# Mutating a nanobody against a PTS EIIB domain

The target was a PTS EIIB type-3 domain-containing protein from Bacillota.

Target sequence: MNIYLFCSGGFSTSLLAQNMKNEFNKQGYDDIEVEAYDYGSLDDVVEDADLILLAPQIAWVKNDVNEEYPEKKVMVMEMTDFGSMNGERMVNKIKESLGI

Starting nanobody, numbered sequentially rather than by an antibody scheme: QVQLQESGGGLVQAGGSLRLSCAASGTIGIINLAGWYRQAPGKEREFVAAIRIDGIIWYADSVKGRFTISRDNAKNTVYLQMNSLKPEDTAVYYCAVAVWDLEEELFYDYWGQGTQVTVSS

The two are predicted to dock like this:
């Protein structure tokens, strides 16, 4: 399962992705990849994505992404989870949303 | 806008130490998170260390016990003390910050231009 995080700067999202990957591993999910990409790369990598997470500063693109890729699941990260780099809260929200 | 200036890189023998500094200027918000990434030739950029404004710290496993990150909020500066350096630590080290913009109420990431660290055997 591939979970891809998108933002415009790469620093905050890369750290959050690493924290989430570590948390999934701690919870016994060994087949989940969490990767961060610049939003400009979305079209290049989206085919392999099972879940698209958008940073709050680019939340405005959600409708465009849903229209272009209607088969993909898209979520916007909450500001408090993003700002705190809270991997555990993000992982738990994703598990609830995906039913895993 | 925020500009980042790294310093303290250079050539050092294995087992040696270096201290990197990253000074932020032009800051119009709060530096919530600061950190260091590195990129060796032919490899992807990798995480090294990060420190949050409240003092929470993250390290990559490869540097735990050898590297120490710290920050001076009054000077808007982040430091990376690198001890027990190994040839595999050779890379360009990039400083990065996440700034909370008070007017827009959003986080923005900024990257430095990098400083070369070369560890000879």
């Amino acid at each position: 399962m591939n979970i891809y995080l998108f933002c415009s700067g790469g620093f905050s999202t890369s750290l959050l992705a690493q924290n989430m990957k570590n948390e999934f591993n701690k919870q016994g999910y060994d087949d989940i990849e969490v990767e961060a990409y610049d939003y400009g790369s979305l079209d290049d990598v989206v085919e392999d994505a099972d879940l698209i997470l958008l940073a709050p500063q680019i939340a405005w693109v959600k409708n465009d992404v849903n229209e272009e890729y209607p088969e993909k699941k898209v979520m916007v990260m909450e500001m408090t989870d993003f700002g705190s780099m809270n991997g555990e809260r993000m992982v738990n929200k994703i598990k609830e949303s995906l039913g895993i | 806008q925020v500009q980042l200036q790294e310093s303290g890189g250079g050539l050092v023998q294995a087992g040696g130490s270096l201290r990197l500094s990253c000074a932020a200027s032009g800051t119009i918000g709060i530096i919530n998170l600061a950190g260091w990434y590195r990129q060796a030739p032919g490899k992807e950029r990798e995480f090294v260390a990060a420190i949050r404004i409240d003092g929470i710290i993250w390290y990559a496993d490869s540097v735990k016990g050898r590297f120490t990150i710290s920050r001076d909020n009054a000077k808007n500066t982040v430091y990376l003390q690198m001890n027990s350096l190994k040839p595999e630590d050779t890379a360009v080290y990039y400083c990065a910050v996440a700034v909370w913009d008070l007017e827009e109420e959003l986080f923005y990431d900024y990257w430095g231009q990098g400083t070369q660290v070369t560890v000879s055997s």

All structures and binding changes described here were computed, not measured.

## A50G + F107I

The paired mutations A50G + F107I hurt predicted binding. In the binder, Ala50 had grazed target Leu15, while Phe107 had rested against target Met79, Phe82 and Gly83. The variant could not be placed reliably on the target. Losing a broad aromatic surface or loosening the backbone with glycine could each have been responsible. The starting sequence remained the working design.

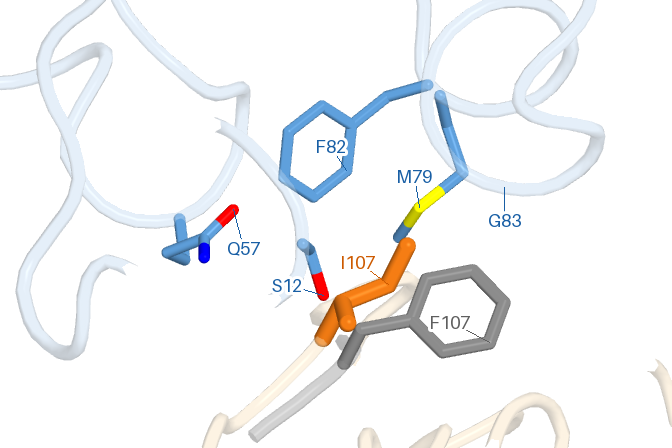
F107I is shown near target Met79, Phe82 and Gly83, with the old side chain gray, the new one orange and target residues blue. Each close-up shows one of several predicted models, with close polar atoms joined by dashes; the text goes by what most predictions agree on, which may be fewer bonds.

## N32L + W58Y + A98G + E105V

The N32L + W58Y + A98G + E105V variant showed reduced binding in the model. Binder Asn32 had hydrogen-bonded to the backbone of target Gly83, which a leucine side chain cannot do. Trp58 had covered target Leu15, Asn19 and Met85, Ala98 had met target Phe11, and Glu105 had only skimmed target Met79. With several changes and no dependable structure, the cause stayed unresolved, and none was kept.

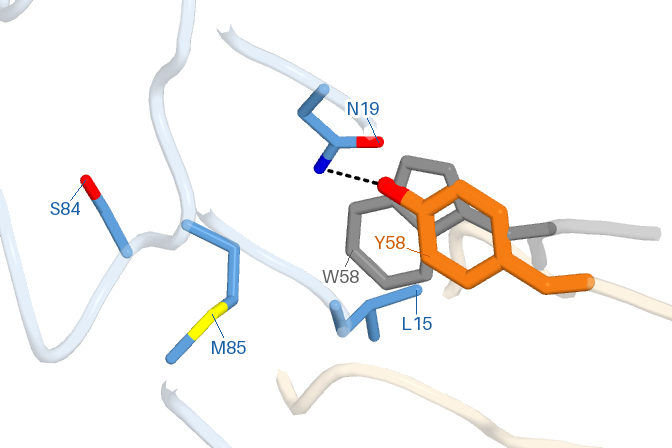
W58Y is shown with target Leu15, Asn19, Ser84 and Met85.

## W58Y + D109N

Between the working design and the W58Y + D109N variant, the better predicted binder was the working design. Its Asp109 hydrogen-bonded to the backbone of target Gly10, Phe11 and Ser12, and to the Ser12 side chain. A run of backbone NH groups suits a negative carboxylate, so neutral asparagine may have been a poor substitute. However, the ring at binder position 58 also shrank, and the variant's placement was uncertain.

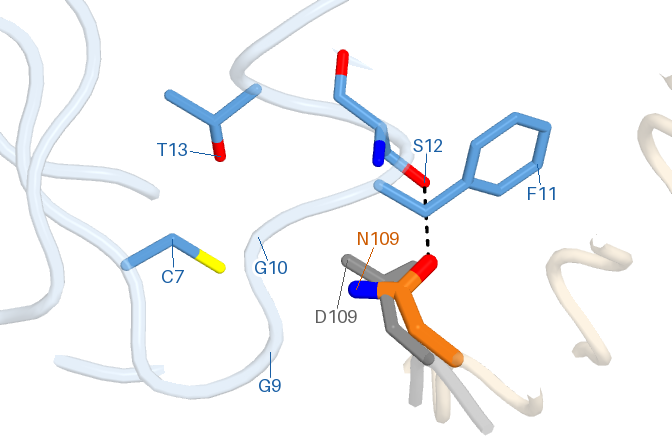
D109N is shown beside target Gly9, Gly10, Phe11 and Ser12.

## A98Q + L106N

In the A98Q + L106N variant, the predicted interaction was greatly strengthened. Both mutations lay in CDR3, the nanobody's third binding loop. Gln98 kept alanine's contact with target Phe11 and added hydrogen bonds to target Ser12 and the Phe82 backbone. Asn106 kept leucine's contacts with target Pro56, Gln57 and Met79 and bonded to the Pro56 backbone. Binder Tyr108 also reached target Gln57, although Asp109 lost its bond to target Gly10.

The amides probably helped by adding polar interactions without giving up packing, but their contributions could not be separated. This variant became the working design.

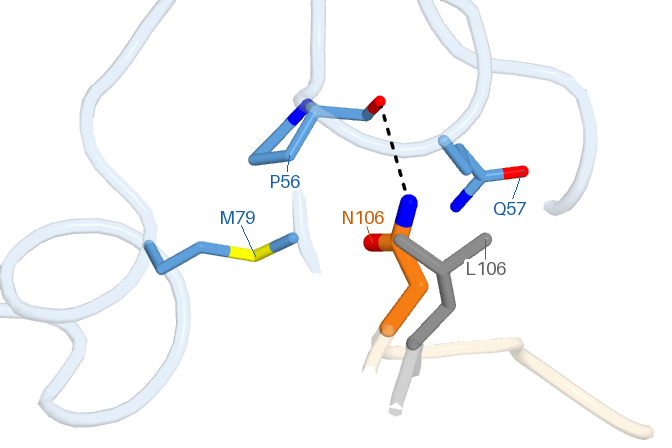
L106N is shown with target Pro56, Gln57 and Met79.

## V97W

Binding was modelled for V97W, and the mutation weakened it. Both valine and tryptophan made only marginal contact with target Phe11 from this CDR3 position, so the contacts did not explain the loss. Val97 stayed.

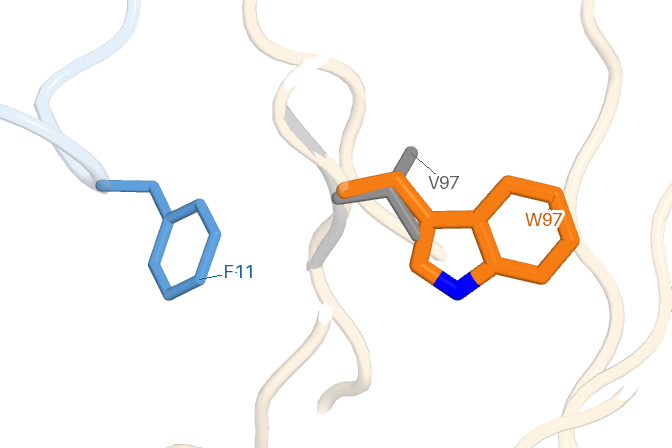
V97W is shown near target Phe11.

## R52K + E105P

The R52K + E105P variant showed essentially unchanged predicted binding. In the binder's CDR2, Lys52 still leaned on target Ser84 but lacked arginine's hydrogen bond to its backbone. Pro105, like the glutamate before it, hardly reached target Met79, while Gln98 gained packing against target Ser12. The lost bond was perhaps unimportant, or was offset elsewhere. Neither mutation was adopted here.

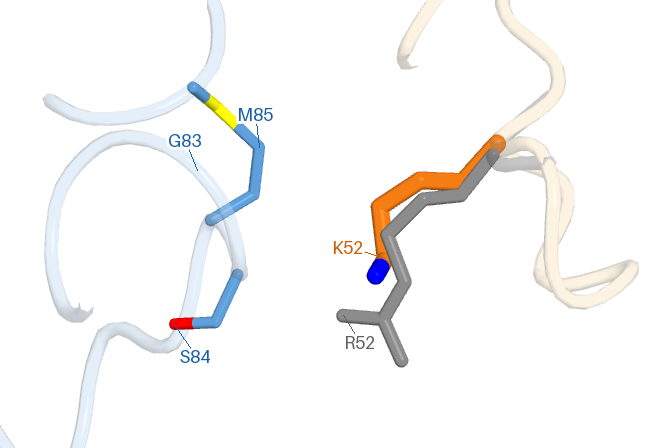
R52K is shown with target Gly83, Ser84 and Met85.

## Q98R

Of the working design and the Q98R variant, the working design was predicted to bind far better. Arg98 spread across target Phe11, Ser12, Phe82, Gly83 and Met85, bonding to the Phe82 and Gly83 backbones, but glutamine's bond to Ser12 disappeared. Other binder residues suffered too: Asn32 lost its bond to target Gly83, and Asn106 and Tyr108 lost contact with target Pro56 and Gln57, respectively. The longer, charged side chain seemed to gain its contacts at the expense of the surrounding fit.

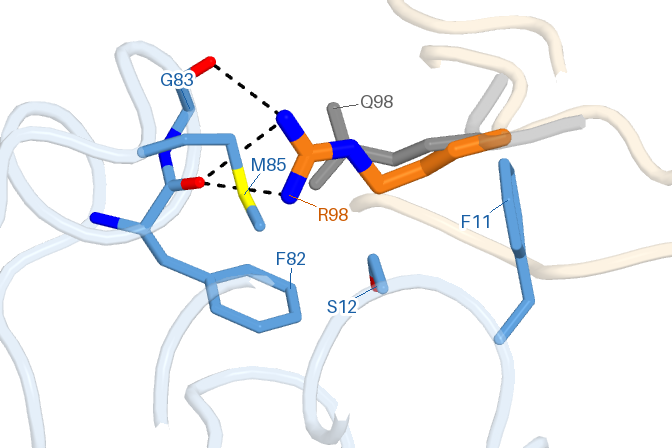
Q98R is shown among target Phe11, Ser12, Phe82, Gly83 and Met85.

## L33V

With L33V, the computed interaction became stronger. In CDR1, Val33 retained leucine's contacts with target Phe11 and Met85 but gave up target Leu15, while binder framework residue Phe47 gained contact with target Gln18. A smaller hydrophobic side chain may have let the two surfaces settle together more comfortably. L33V joined the working design.

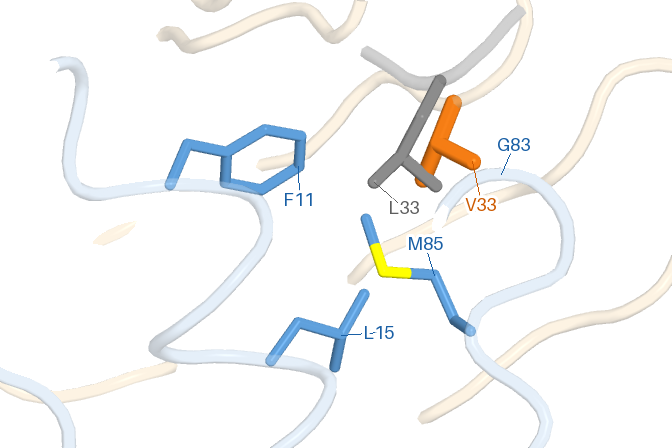
L33V is shown with target Phe11, Leu15, Gly83 and Met85.

## R52K + Y59R + L102Y + N106Q

Evaluated together, R52K + Y59R + L102Y + N106Q helped predicted binding. Lys52 again touched target Ser84 without arginine's hydrogen bond. Gln106 contacted only target Gln57, whereas asparagine had also reached Pro56 and Met79. Binder positions 59 and 102 had no consistent target contact before or after. The contacts thus offered no clear reason for the gain, and all four mutations were carried forward as a group.

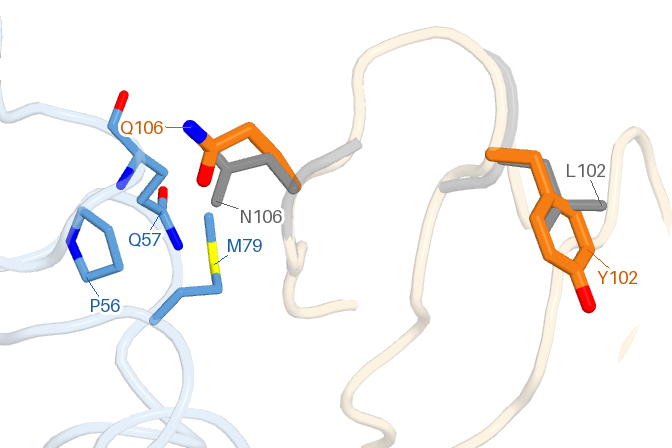
N106Q and L102Y are shown with target Pro56, Gln57 and Met79.

## K52R + Q98A

The K52R + Q98A variant showed sharply reduced predicted binding. Ala98 still touched target Phe11 but could not make glutamine's bonds to target Ser12 and Phe82. Arg52 recovered its bond to the target Ser84 backbone, and binder Tyr37 gained one to the target Leu15 backbone. Since the earlier R52K + E105P pair had mattered little, losing Gln98 was the likelier cause. Both reversions were discarded.

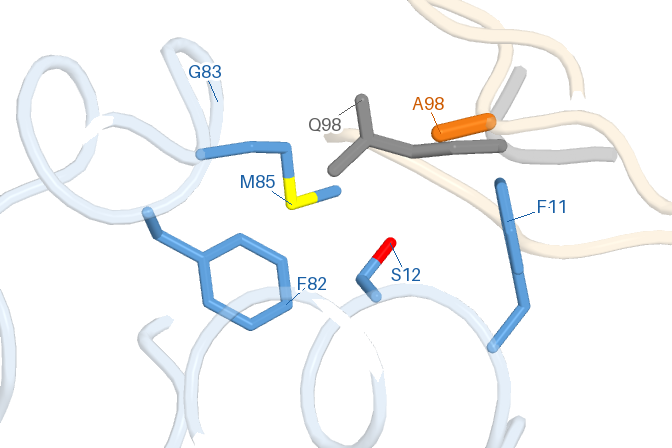
Q98A is shown near target Phe11, Ser12 and Phe82.

## W58F + Q106A + F107M + D109I

When W58F + Q106A + F107M + D109I was compared with the working design, the model favored the working design by a wide margin. No trustworthy complex emerged for the variant. Isoleucine could not reproduce Asp109's side-chain hydrogen bonds to target Gly10 through Ser12. The other mutations trimmed the ring facing target Leu15, Asn19 and Met85, shortened the side chain beside Gln57, and removed the ring against Met79, Phe82 and Gly83. Any of these could have contributed.

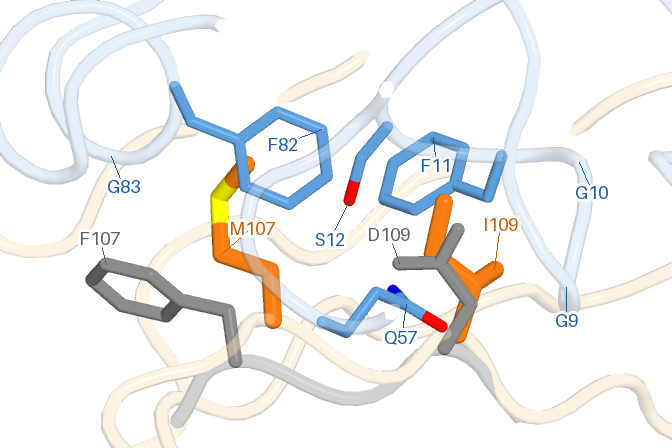
D109I and F107M are shown near target Gly10, Phe11, Ser12 and Phe82, with the variant overlaid on the earlier design's pose.

## Q106G

In the Q106G variant, the modelled interaction was weakened. Glycine lost glutamine's contact with target Gln57 and only brushed target Met79. Binder Tyr108 picked up contact with Gln57, apparently without making up the difference. Lost packing or a more flexible CDR3 could have explained the result, and Gln106 was retained.

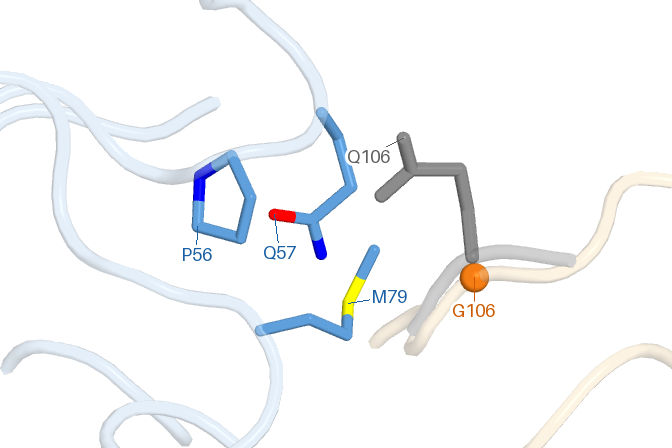
Q106G is shown with target Pro56, Gln57 and Met79.

## Q98W

Binding was computed for Q98W, which hurt it severely. Gln98 had touched target Phe11 while bridging target Ser12 and Phe82, whereas the tryptophan variant had no reliable placement. A bulky indole cannot mimic an amide that both donates and accepts hydrogen bonds. Together with Q98R, this suggested a site sensitive to both size and bonding pattern. Gln98 stayed.

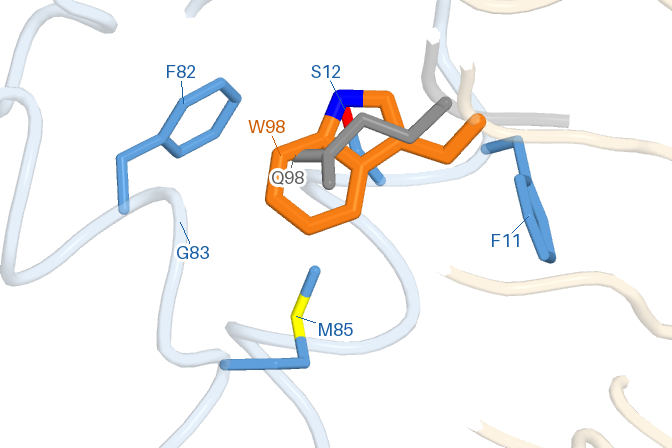
Q98W is shown among target Phe11, Ser12, Phe82, Gly83 and Met85.

## N32L + Q106N

The N32L + Q106N variant showed much weaker predicted binding. Leu32 lost asparagine's bond to the target Gly83 backbone and scarcely reached that residue, while Asn106 kept contact with target Gln57. Binder Tyr37 and Lys52 gained bonds to the backbones of target Leu15 and Ser84, respectively. The missing Gly83 bond was a plausible cause, but Q106N also undid part of an earlier favorable combination, so neither mutation could be blamed alone. Both were dropped.

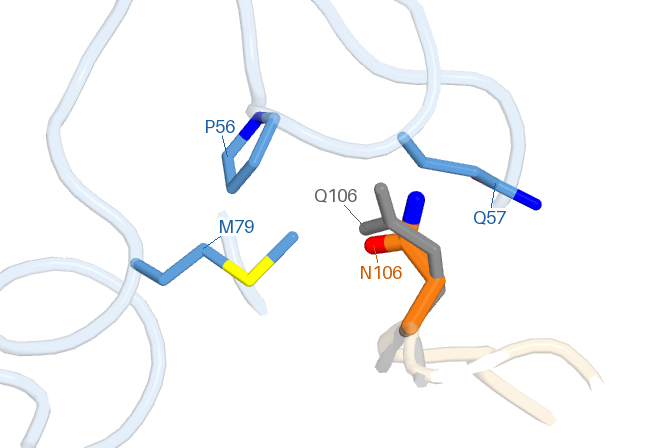
Q106N is shown with target Pro56, Gln57 and Met79.

## W58F

Of the working design and the W58F variant, the one expected to bind better was the working design. Phe58 kept tryptophan's contacts with target Leu15 and Asn19 but no longer reached Met85. Binder Lys52 meanwhile exchanged packing against target Ser84 for a hydrogen bond to its backbone. Tryptophan's larger ring system probably spanned this patch more fully.

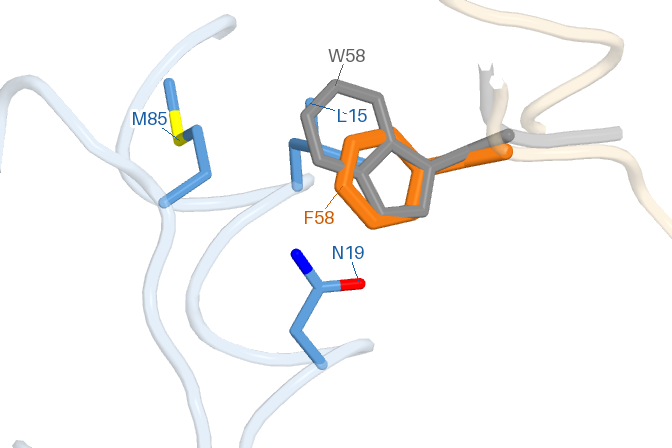
W58F is shown with target Leu15, Asn19 and Met85.

## K52H

In the K52H variant, the predicted interaction was strengthened. His52 preserved lysine's contact with target Ser84 and added a hydrogen bond to the target Gly83 backbone. A compact imidazole ring may have presented its polar group more precisely than a long, flexible lysine could. The mutation was kept.

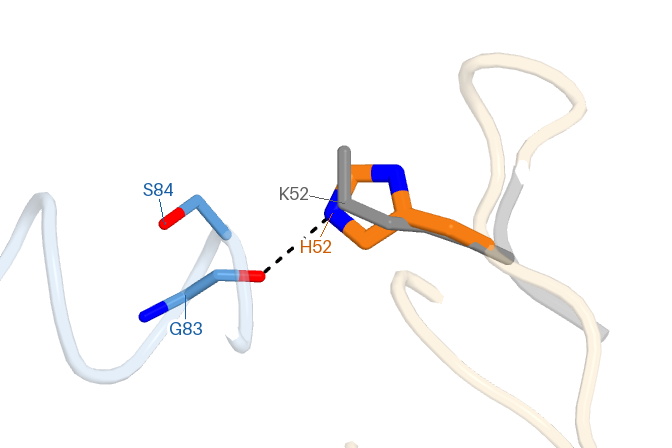
K52H is shown beside target Gly83 and Ser84.

## The resulting design

The best design overall carried L33V + R52H + Y59R + A98Q + L102Y + L106Q relative to the start. It was predicted to bind far better than the starting nanobody, and its interface was modelled with confidence.

Final sequence: QVQLQESGGGLVQAGGSLRLSCAASGTIGIINVAGWYRQAPGKEREFVAAIHIDGIIWRADSVKGRFTISRDNAKNTVYLQMNSLKPEDTAVYYCAVQVWDYEEEQFYDYWGQGTQVTVSS

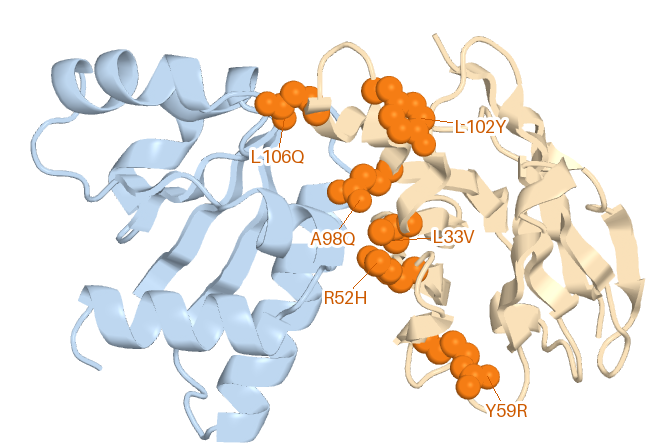
The whole final complex is shown with the target pale blue, the binder pale orange and the side chains that differ from the start as orange spheres.

## What this target wants from a binder

The predictions favored hydrophobic cover around target Phe11 and Leu15. Binder Val33, Tyr37, Ala96 and Trp111 met Phe11, while Phe47, Ala50 and Trp58 met Leu15. The preferred size depended on the site, with valine favored over leucine at 33 but tryptophan over phenylalanine at 58. The binder's aromatic Trp100 and Phe107 covered target Met79, although neither was tested alone.

The predictions also favored well-placed polar groups, many directed at the target's backbone. Gln98 bridged target Ser12 and Phe82, Asp109 held target Gly10 through Ser12, Asn32 and His52 bonded to target Gly83, and Gln106 engaged target Gln57. Single mutations supported the choices at binder positions 52, 98 and 106, whereas the evidence for Asn32 and Asp109 came only from combinations.

The model disfavored arginine or tryptophan at binder position 98, tryptophan at 97, glycine at 106, and combinations that replaced Asn32, Gln98, Phe107 or Asp109. Extra contacts did not ensure better predicted binding, so a new side chain was best judged by its effect on the whole interface.